# Side-chain changes in a nanobody against a YdhG-like protein

The target is a YdhG-like domain-containing protein from Micrococcales, possibly a single domain of it, and the starting design is a nanobody (VHH) modelled with all three CDRs against it. Every structure and outcome here is a computational prediction, not an assay result.

Target sequence: MAPFETVEAYLSALSGPSRDAVERLRATILAELPGAEERISYGIPAFFVDGRVAMYVAGWKGHVSVYPIPEGDEAYAAETAPYVAGRGTLKFPLSAPLPLELVARTARLHLNRVRGTGQPAG

Starting design: QVQLVESGGGLVQAGGSLRLSCTASGRTSNILDMAWFRQAPGKEREFLATVMLIFGITYYMDSVKGRFTISRDKGKNTVYLQMDSLKPEDTAVYYCTARRMGYDSTEYWGQGTQVTVSS

Predicted structure:
């Protein structure tokens, strides 16, 4: 079976609740990542800024996931703590409202990380 | 398929150090992360540390931060767990794991290596 070639094809393969959740994450992330390119990488949707991968999202039967967890301040760490699933993963259960403001902040932190590393080292 | 082979376990006195290694072989493309877990007798398996291969970013369980360091050899599909200041409470079987991401995530696990820390 060929892998999905587009994010749209990936989304079409998800169940209704999972697809709806990933679409909401996608819209939220894109609003925070100006000029981001979306494509499938490692079999799941990825968001690239300036040719560098900023983050991934994936839909599952009972949750959606975001990768990786960026470094943030103490408030961010406290707000993400309920969603940390280990291994650099934030899991958001479909049985609860999606914390879209937290997702937006996650995207902004990744934008800062990706563009910070674009500066000359020396 | 992905095969994971751990090495470096053994017996060490409290306060000592060990370095575990894990080498991935087979179909190793598209591995998102490689990680270490451990399981002590009578306890649930617990996450220790991971490295996200494409990002080079590491994450640690709070209880091992500062004592354990995960690193990788970019050229060899090998990750390491450096364990310093070992305590008898660190006695466990240590497992290497890898995740290939997709809509059906697949986790591969090594057979484990025993670490025993004597007082």
């Amino acid at each position: 079976m060929a892998p999905f070639e587009t994010v749209e094809a990936y989304l079409s393969a998800l169940s209704g609740p999972s697809r709806d959740a990933v679409e909401r994450l996608r819209a939220t992330i894109l609003a925070e990542l100006p000029g981001a390119e979306e494509r499938i990488s490692y079999g799941i949707p990825a968001f690239f800024v300036d040719g560098r991968v900023a983050m991934y999202v994936a839909g599952w039967k009972g949750h959606v996931s975001v990768y990786p967890i960026p470094e943030g301040d103490e408030a961010y760490a406290a707000e993400t703590a309920p969603y940390v699933a280990g291994r650099g993963t934030l899991k958001f259960p479909l049985s609860a409202p999606l914390p879209l403001e937290l997702v937006a902040r996650t995207a902004r932190l990744h934008l800062n990380r990706v563009r910070g590393t674009g500066q000359p080292a020396g | 398929q992905v095969q994971l082979v751990e090495s470096g376990g053994g017996l060490v006195q409290a306060g000592g150090s060990l370095r575990l290694s894990c080498t991935a072989s087979g179909r190793t493309s598209n591995i998102l992360d490689m990680a270490w877990f451990r399981q002590a007798p009578g306890k649930e398996r617990e996450f220790l540390a991971t490295v996200m291969l494409i990002f080079g970013i590491t994450y640690y369980m709070d209880s091992v931060k500062g004592r354990f360091t995960i690193s990788r050899d970019k050229g060899k599909n090998t990750v390491y767990l450096q364990m310093d200041s070992l305590k008898p409470e660190d006695t466990a079987v240590y497992y290497c794991t890898a995740r290939r991401m997709g809509y059906d995530s697949t986790e591969y696990w090594g057979q484990g290596t025993q670490v025993t820390v004597s007082s």

Residues are numbered sequentially along each chain, not by an antibody scheme. Target Arg87, on a loop, forms a salt bridge with binder Asp33 and is surrounded by binder Ala35, Phe37, Phe47, Thr50 and Arg99. The binder's CDR2 lays hydrophobic side chains across target Val53, Tyr56, Tyr67 and Pro68, while CDR3 reaches target Phe4, Tyr42 and Trp60.

Each design changes the incumbent, the best binder so far, and is compared with it. The starting design is the first incumbent.

## G102K

Binder Gly102, in CDR3, only grazes target Tyr42 and Gly43. With lysine here, predicted binding is weaker, and the change is dropped. The complex cannot be modelled with confidence, so the new contacts are unknown. A long, charged side chain may be hard to accommodate in this loop as it stands.

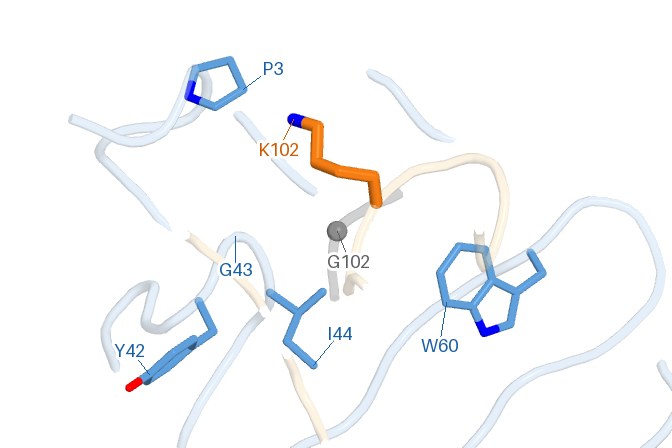
G102K near target Tyr42, Gly43 and Trp60, with the old side chain gray, the new one orange and target residues blue. Throughout, dashed lines are the polar contacts of just the one model drawn; some don't hold up in repeat predictions, and the text doesn't count them.

## A35Y + Y103N

Binder Ala35, in CDR1, lies against target Arg87, and binder Tyr103, in CDR3, against target Phe4. The design ranks worse and is set aside. No reliable pose emerges. Tyrosine could crowd the arginine and asparagine gives up an aromatic contact, but the two effects cannot be separated.

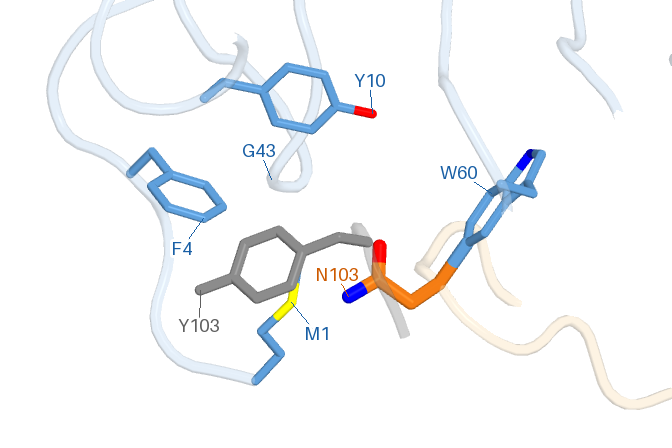
Y103N with target Phe4, Tyr10 and Trp60.

## N30L + A35Y

Binder Asn30, in CDR1, touches target Tyr42, and its change to leucine is paired with tyrosine at Ala35, beside target Arg87. This is a far poorer predicted binder, and its placement is uncertain. Both designs containing Tyr35 lose ground, which casts suspicion on bulk there, although neither tests it alone.

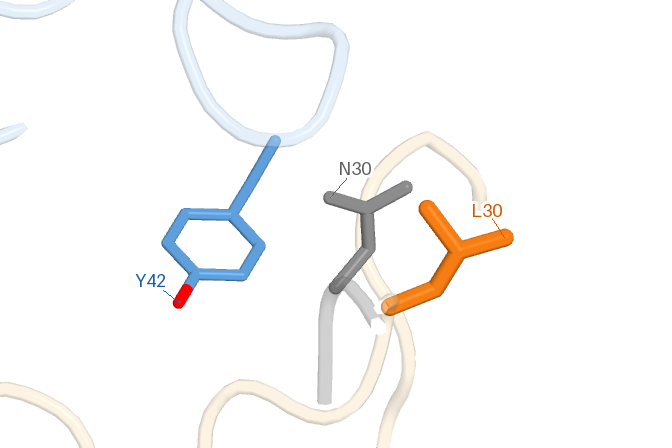
N30L beside target Tyr42, with the variant overlaid on the incumbent's pose.

## G102M

Methionine replaces binder Gly102, with its faint contact to target Tyr42 and Gly43. The calculation disfavors the change and yields no dependable binding mode. Since methionine is neutral, charge alone probably does not explain the lysine result.

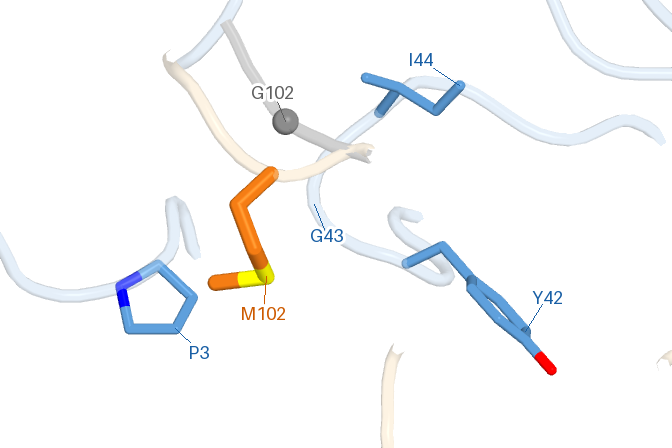
G102M near target Pro3, Tyr42, Gly43 and Ile44.

## T97L

Binder Thr97, at the base of CDR3, is in marginal contact with target Arg87. Leucine is predicted to destabilize the complex, so threonine stays. The pose is unresolved, but a larger side chain may intrude on the space around the arginine.

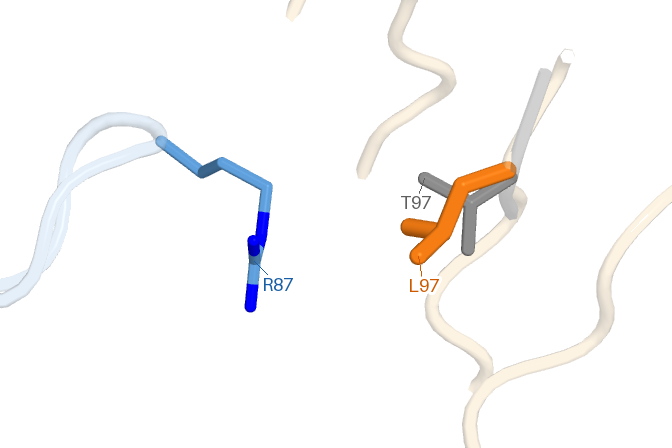
T97L beside target Arg87.

## R99K

Binder Arg99, in CDR3, lies along target Arg87 despite their like charges, and hydrogen-bonds to that residue's backbone and to target Thr89. The lysine design ranks worse. Its geometry is uncertain. Lysine keeps the positive charge but lacks the flat guanidinium group, which can stack on another arginine and donate hydrogen bonds in several directions, and this may account for the loss.

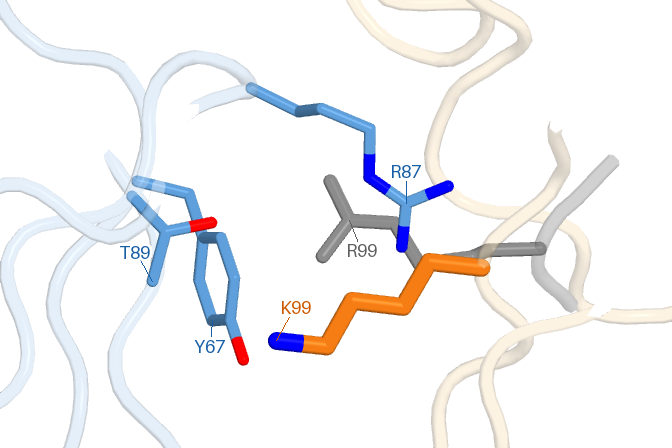
R99K with target Tyr67, Arg87 and Thr89.

## I31S + D33W

In the binder's CDR1, Ile31 brushes target Tyr42 and Asp33 makes the salt bridge to target Arg87. Predicted binding is much weaker with the pair, and no trustworthy pose is found. Trading the arginine's charge partner for a bulky ring is the likelier cause, though the serine may contribute.

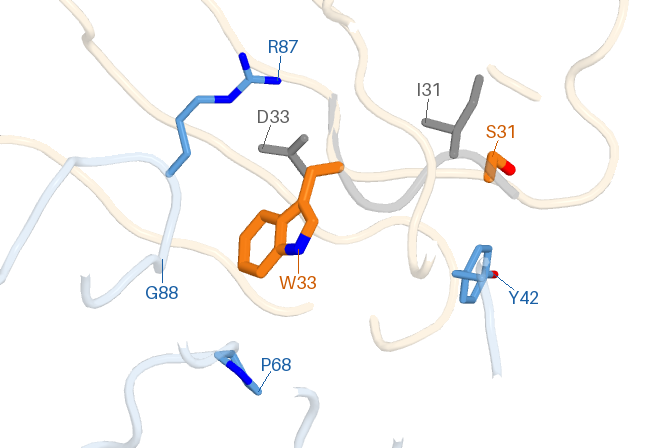
I31S + D33W near target Tyr42 and Arg87, with the variant overlaid on the incumbent's pose.

## G102K + Y103R

Two positive residues replace binder Gly102, at the edge of target Tyr42 and Gly43, and binder Tyr103, which rests on target Phe4. The design is strongly disfavored and cannot be placed reliably. The loss is larger than with G102K alone, suggesting that arginine is a poor substitute for the ring at 103, at least next to lysine.

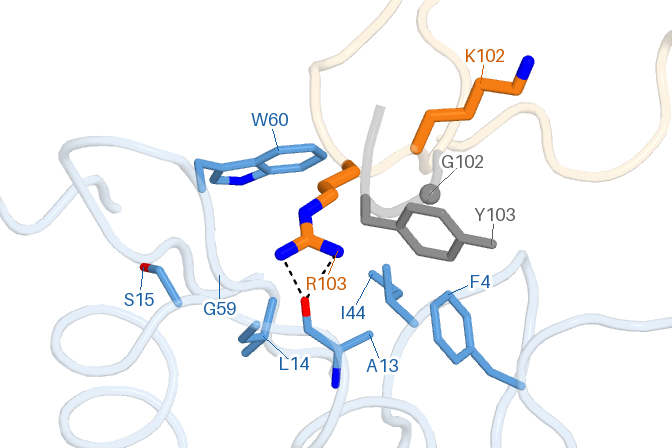
G102K + Y103R with target Phe4, Ile44 and Trp60.

## F55Y

Binder Phe55, in CDR2, sits against target Val53, Tyr56 and Pro68. Adding a hydroxyl to its ring gives a poorer predicted binder. The model does not settle on a pose, but burying a polar group in this largely nonpolar patch could carry a desolvation cost.

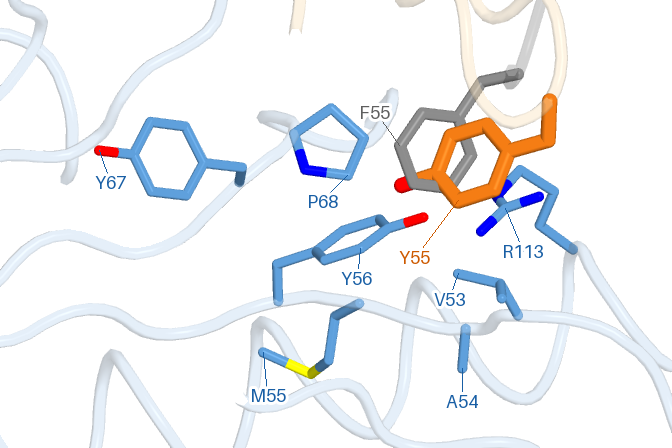
F55Y among target Val53, Tyr56, Pro68 and Arg113.

## G102I

Isoleucine takes the place of binder Gly102, which scarcely meets target Tyr42 and Gly43. The design ranks worse, again without a credible pose. Charged, flexible and branched side chains have now all been disfavored here, so the starting loop may depend on glycine's small size or backbone freedom.

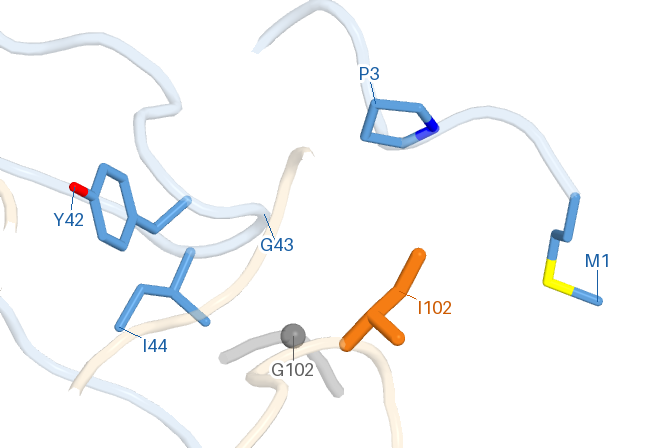
G102I near target Pro3, Tyr42, Gly43 and Ile44.

## A35K

Binder Ala35, which contacts target Arg87, becomes lysine. This single change is predicted to destabilize the complex severely. The resulting contacts are unknown, but lysine would bring both bulk and positive charge to the arginine. Together with the Tyr35 designs, the result suggests that this position should stay small.

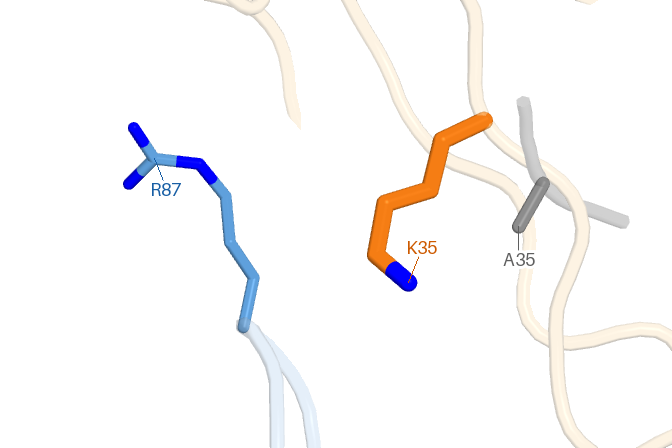
A35K beside target Arg87.

## M101L + G102I

Binder Met101, in CDR3, lies against target Tyr42, Trp60 and Tyr67, while neighboring Gly102 skims target Tyr42 and Gly43. With both changed, predicted binding is stronger, and this design becomes the incumbent.

Leu101 keeps the contacts with target Trp60 and Tyr67, Ile102 only grazes target Tyr42, and binder Tyr103 gains a hydrogen bond to the backbone of target Ala2. Because G102I alone ranks worse, leucine makes the difference in this background, perhaps by letting the loop settle in a way that accommodates isoleucine. M101L is not tested alone, so the value of Ile102 itself remains open.

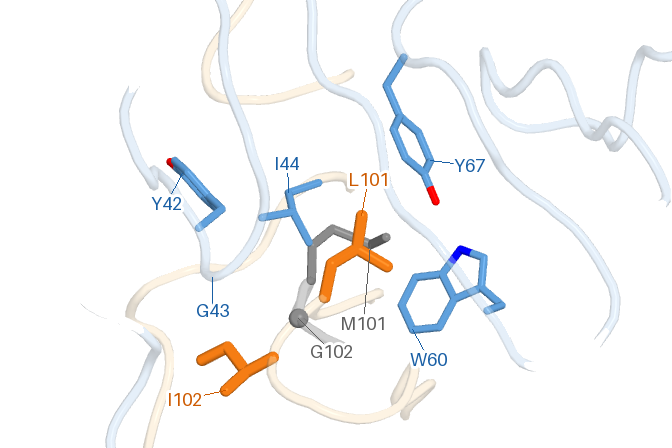
M101L + G102I with target Tyr42, Trp60 and Tyr67.

## N30S + I54L

At the start, binder Asn30 and Ile54 both contact target Tyr42, and Ile54, in CDR2, also meets target Val53. Changing the two gives a design that ranks far below the incumbent and is discarded. With no secure pose, the loss cannot be assigned to either change. Both are modest, which hints that shape matters on this side of the interface.

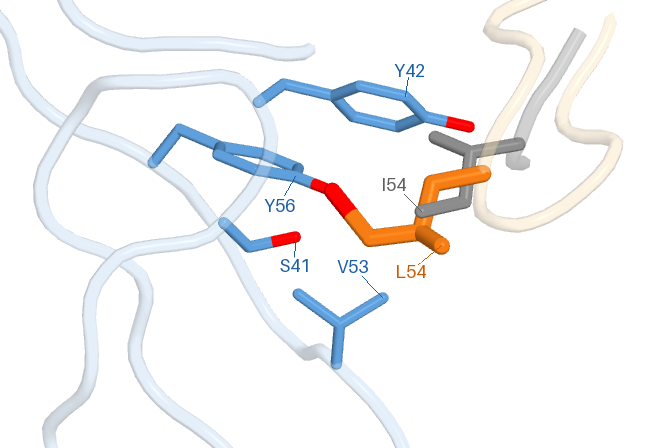
I54L near target Tyr42, Val53 and Tyr56.

## Y59L

Binder Tyr59, in CDR2, hydrogen-bonds to the backbone of target Ile69 and rests against that residue and target Gly88. Leucine is disfavored by the calculation and is not kept. It makes only glancing contact with target Ile69, Arg87 and Gly88. The likely reason is that it has neither the reach of the ring nor a hydroxyl for the backbone.

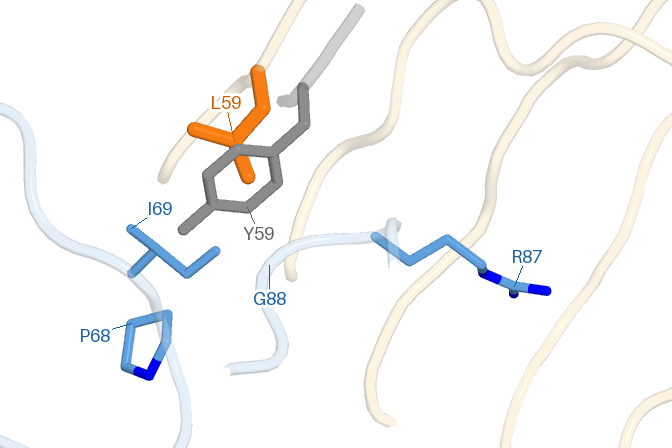
Y59L with target Pro68, Ile69, Arg87 and Gly88.

## T97Q

Glutamine replaces binder Thr97, on the fringe of target Arg87. Predicted binding is far weaker, and the pose is indeterminate. A polar replacement thus fares badly, as the nonpolar leucine does, which points to size or the loss of threonine's β-branching more than to polarity.

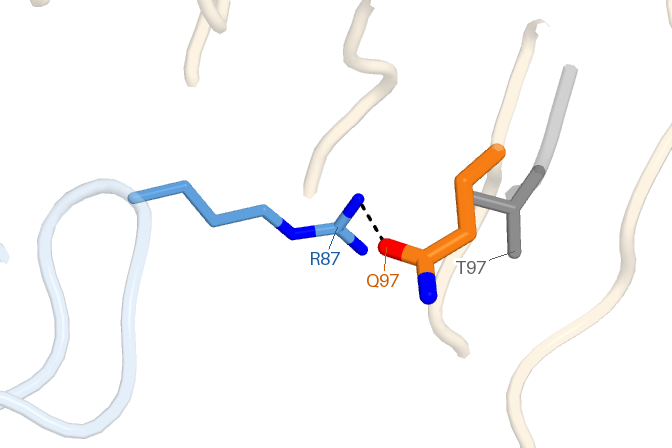
T97Q beside target Arg87.

## L32F

Binder Leu32, in CDR1, contacts target Tyr67. With phenylalanine the design ranks better and takes over as the incumbent.

The ring reaches target Tyr42 and Tyr56 as well as Tyr67, and probably fills this aromatic site more completely. Other contacts shift too. Binder Ile102 gains a backbone-to-backbone hydrogen bond with target Tyr42, binder Leu101 moves from target Trp60 to Tyr42, and binder Phe47 reaches target Gly86. Binder Arg99 loses its hydrogen bonds to target Arg87 and Thr89, so those bonds appear to be dispensable here.

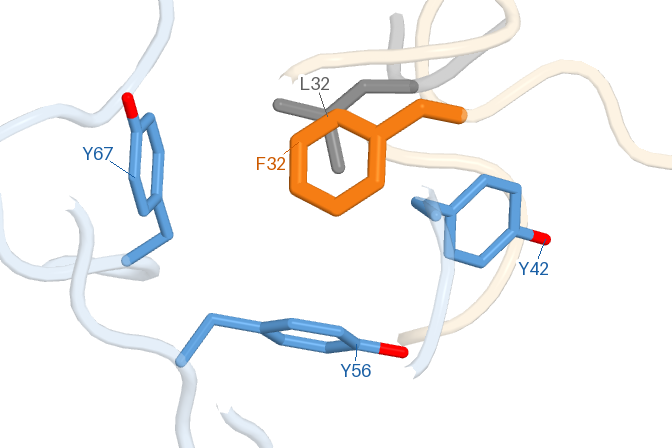
L32F among target Tyr42, Tyr56 and Tyr67.

## T97E

Binder Thr97, still only just touching target Arg87, becomes glutamate. The result is a poorer predicted binder, and threonine is retained.

Glu97 does form a salt bridge with target Arg87. Binder Tyr59 also gains contact with that arginine, and binder Leu101 with target Ile44 and Trp60. However, binder Phe37 comes away from the arginine, and binder Asn30 and Leu101 from target Tyr42. As with leucine and glutamine, a longer side chain seems to disturb the fit, by more than the new charge pair repays.

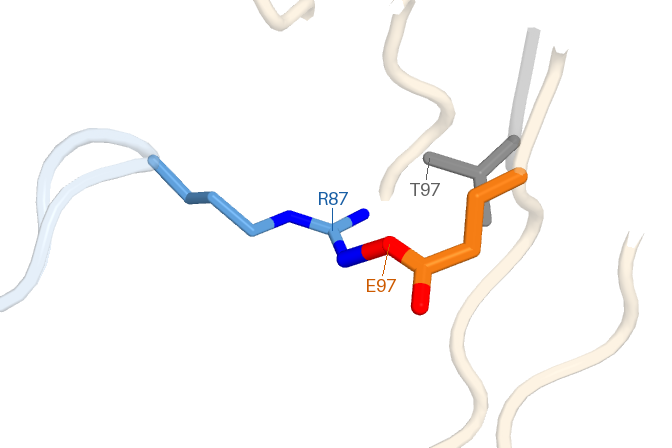
T97E beside target Arg87.

## I57M

Binder Ile57, in CDR2, lies against target Pro68 and, in the incumbent, the helix residue Arg113 of the target. Methionine is predicted to stabilize the complex and is carried forward.

It touches the same residues, while elsewhere binder Glu107 gains a salt bridge to target Arg87. The flexible side chain may adapt better to the surface, but the local contacts do not clearly explain the gain.

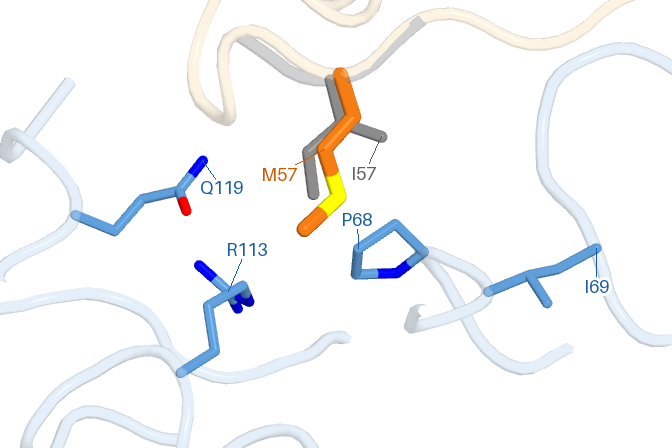
I57M with target Pro68, Ile69 and Arg113.

## The final design

The best design overall carries L32F + I57M + M101L + G102I. It ranks far better than the start, and its interface is predicted with confidence. In this model binder Ile102 contacts target Ile44, Trp60 and Tyr67, binder Leu101 lies against target Pro3 and Tyr42, and binder Tyr103 meets target Pro3, Phe4, Tyr10 and Gly43.

Final sequence: QVQLVESGGGLVQAGGSLRLSCTASGRTSNIFDMAWFRQAPGKEREFLATVMLIFGMTYYMDSVKGRFTISRDKGKNTVYLQMDSLKPEDTAVYYCTARRLIYDSTEYWGQGTQVTVSS

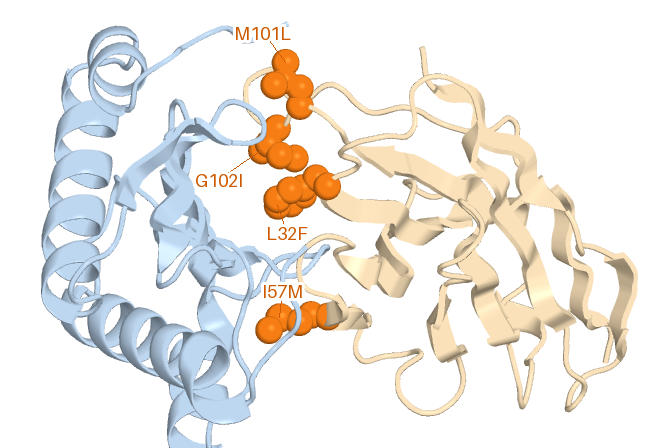
The final complex, with the target pale blue, the binder pale orange and the side chains that differ from the start as orange spheres.

## What the target wants from a binder

Around target Arg87, the predictions favor a close-fitting cradle, with acidic partners at binder positions 33 and 107, framework phenylalanines at 37 and 47, and arginine over lysine at 99. Binder Ala35 and Thr97 are best left small, since every design that enlarges either ranks worse, even one that adds a salt bridge.

On the target's aromatic and nonpolar surface, the predictions favor phenylalanine at binder position 32, among the tyrosines, and phenylalanine over tyrosine at 55. Methionine is preferred to isoleucine at 57, and tyrosine at 59 offers both a ring and a hydrogen bond to the target backbone.

In the binder's CDR3, the calculation favors Leu101 and Ile102 together, followed by a retained Tyr103. It disfavors each lone replacement of Gly102 tried in the starting loop, as well as added positive charge at the loop tip or beside target Arg87.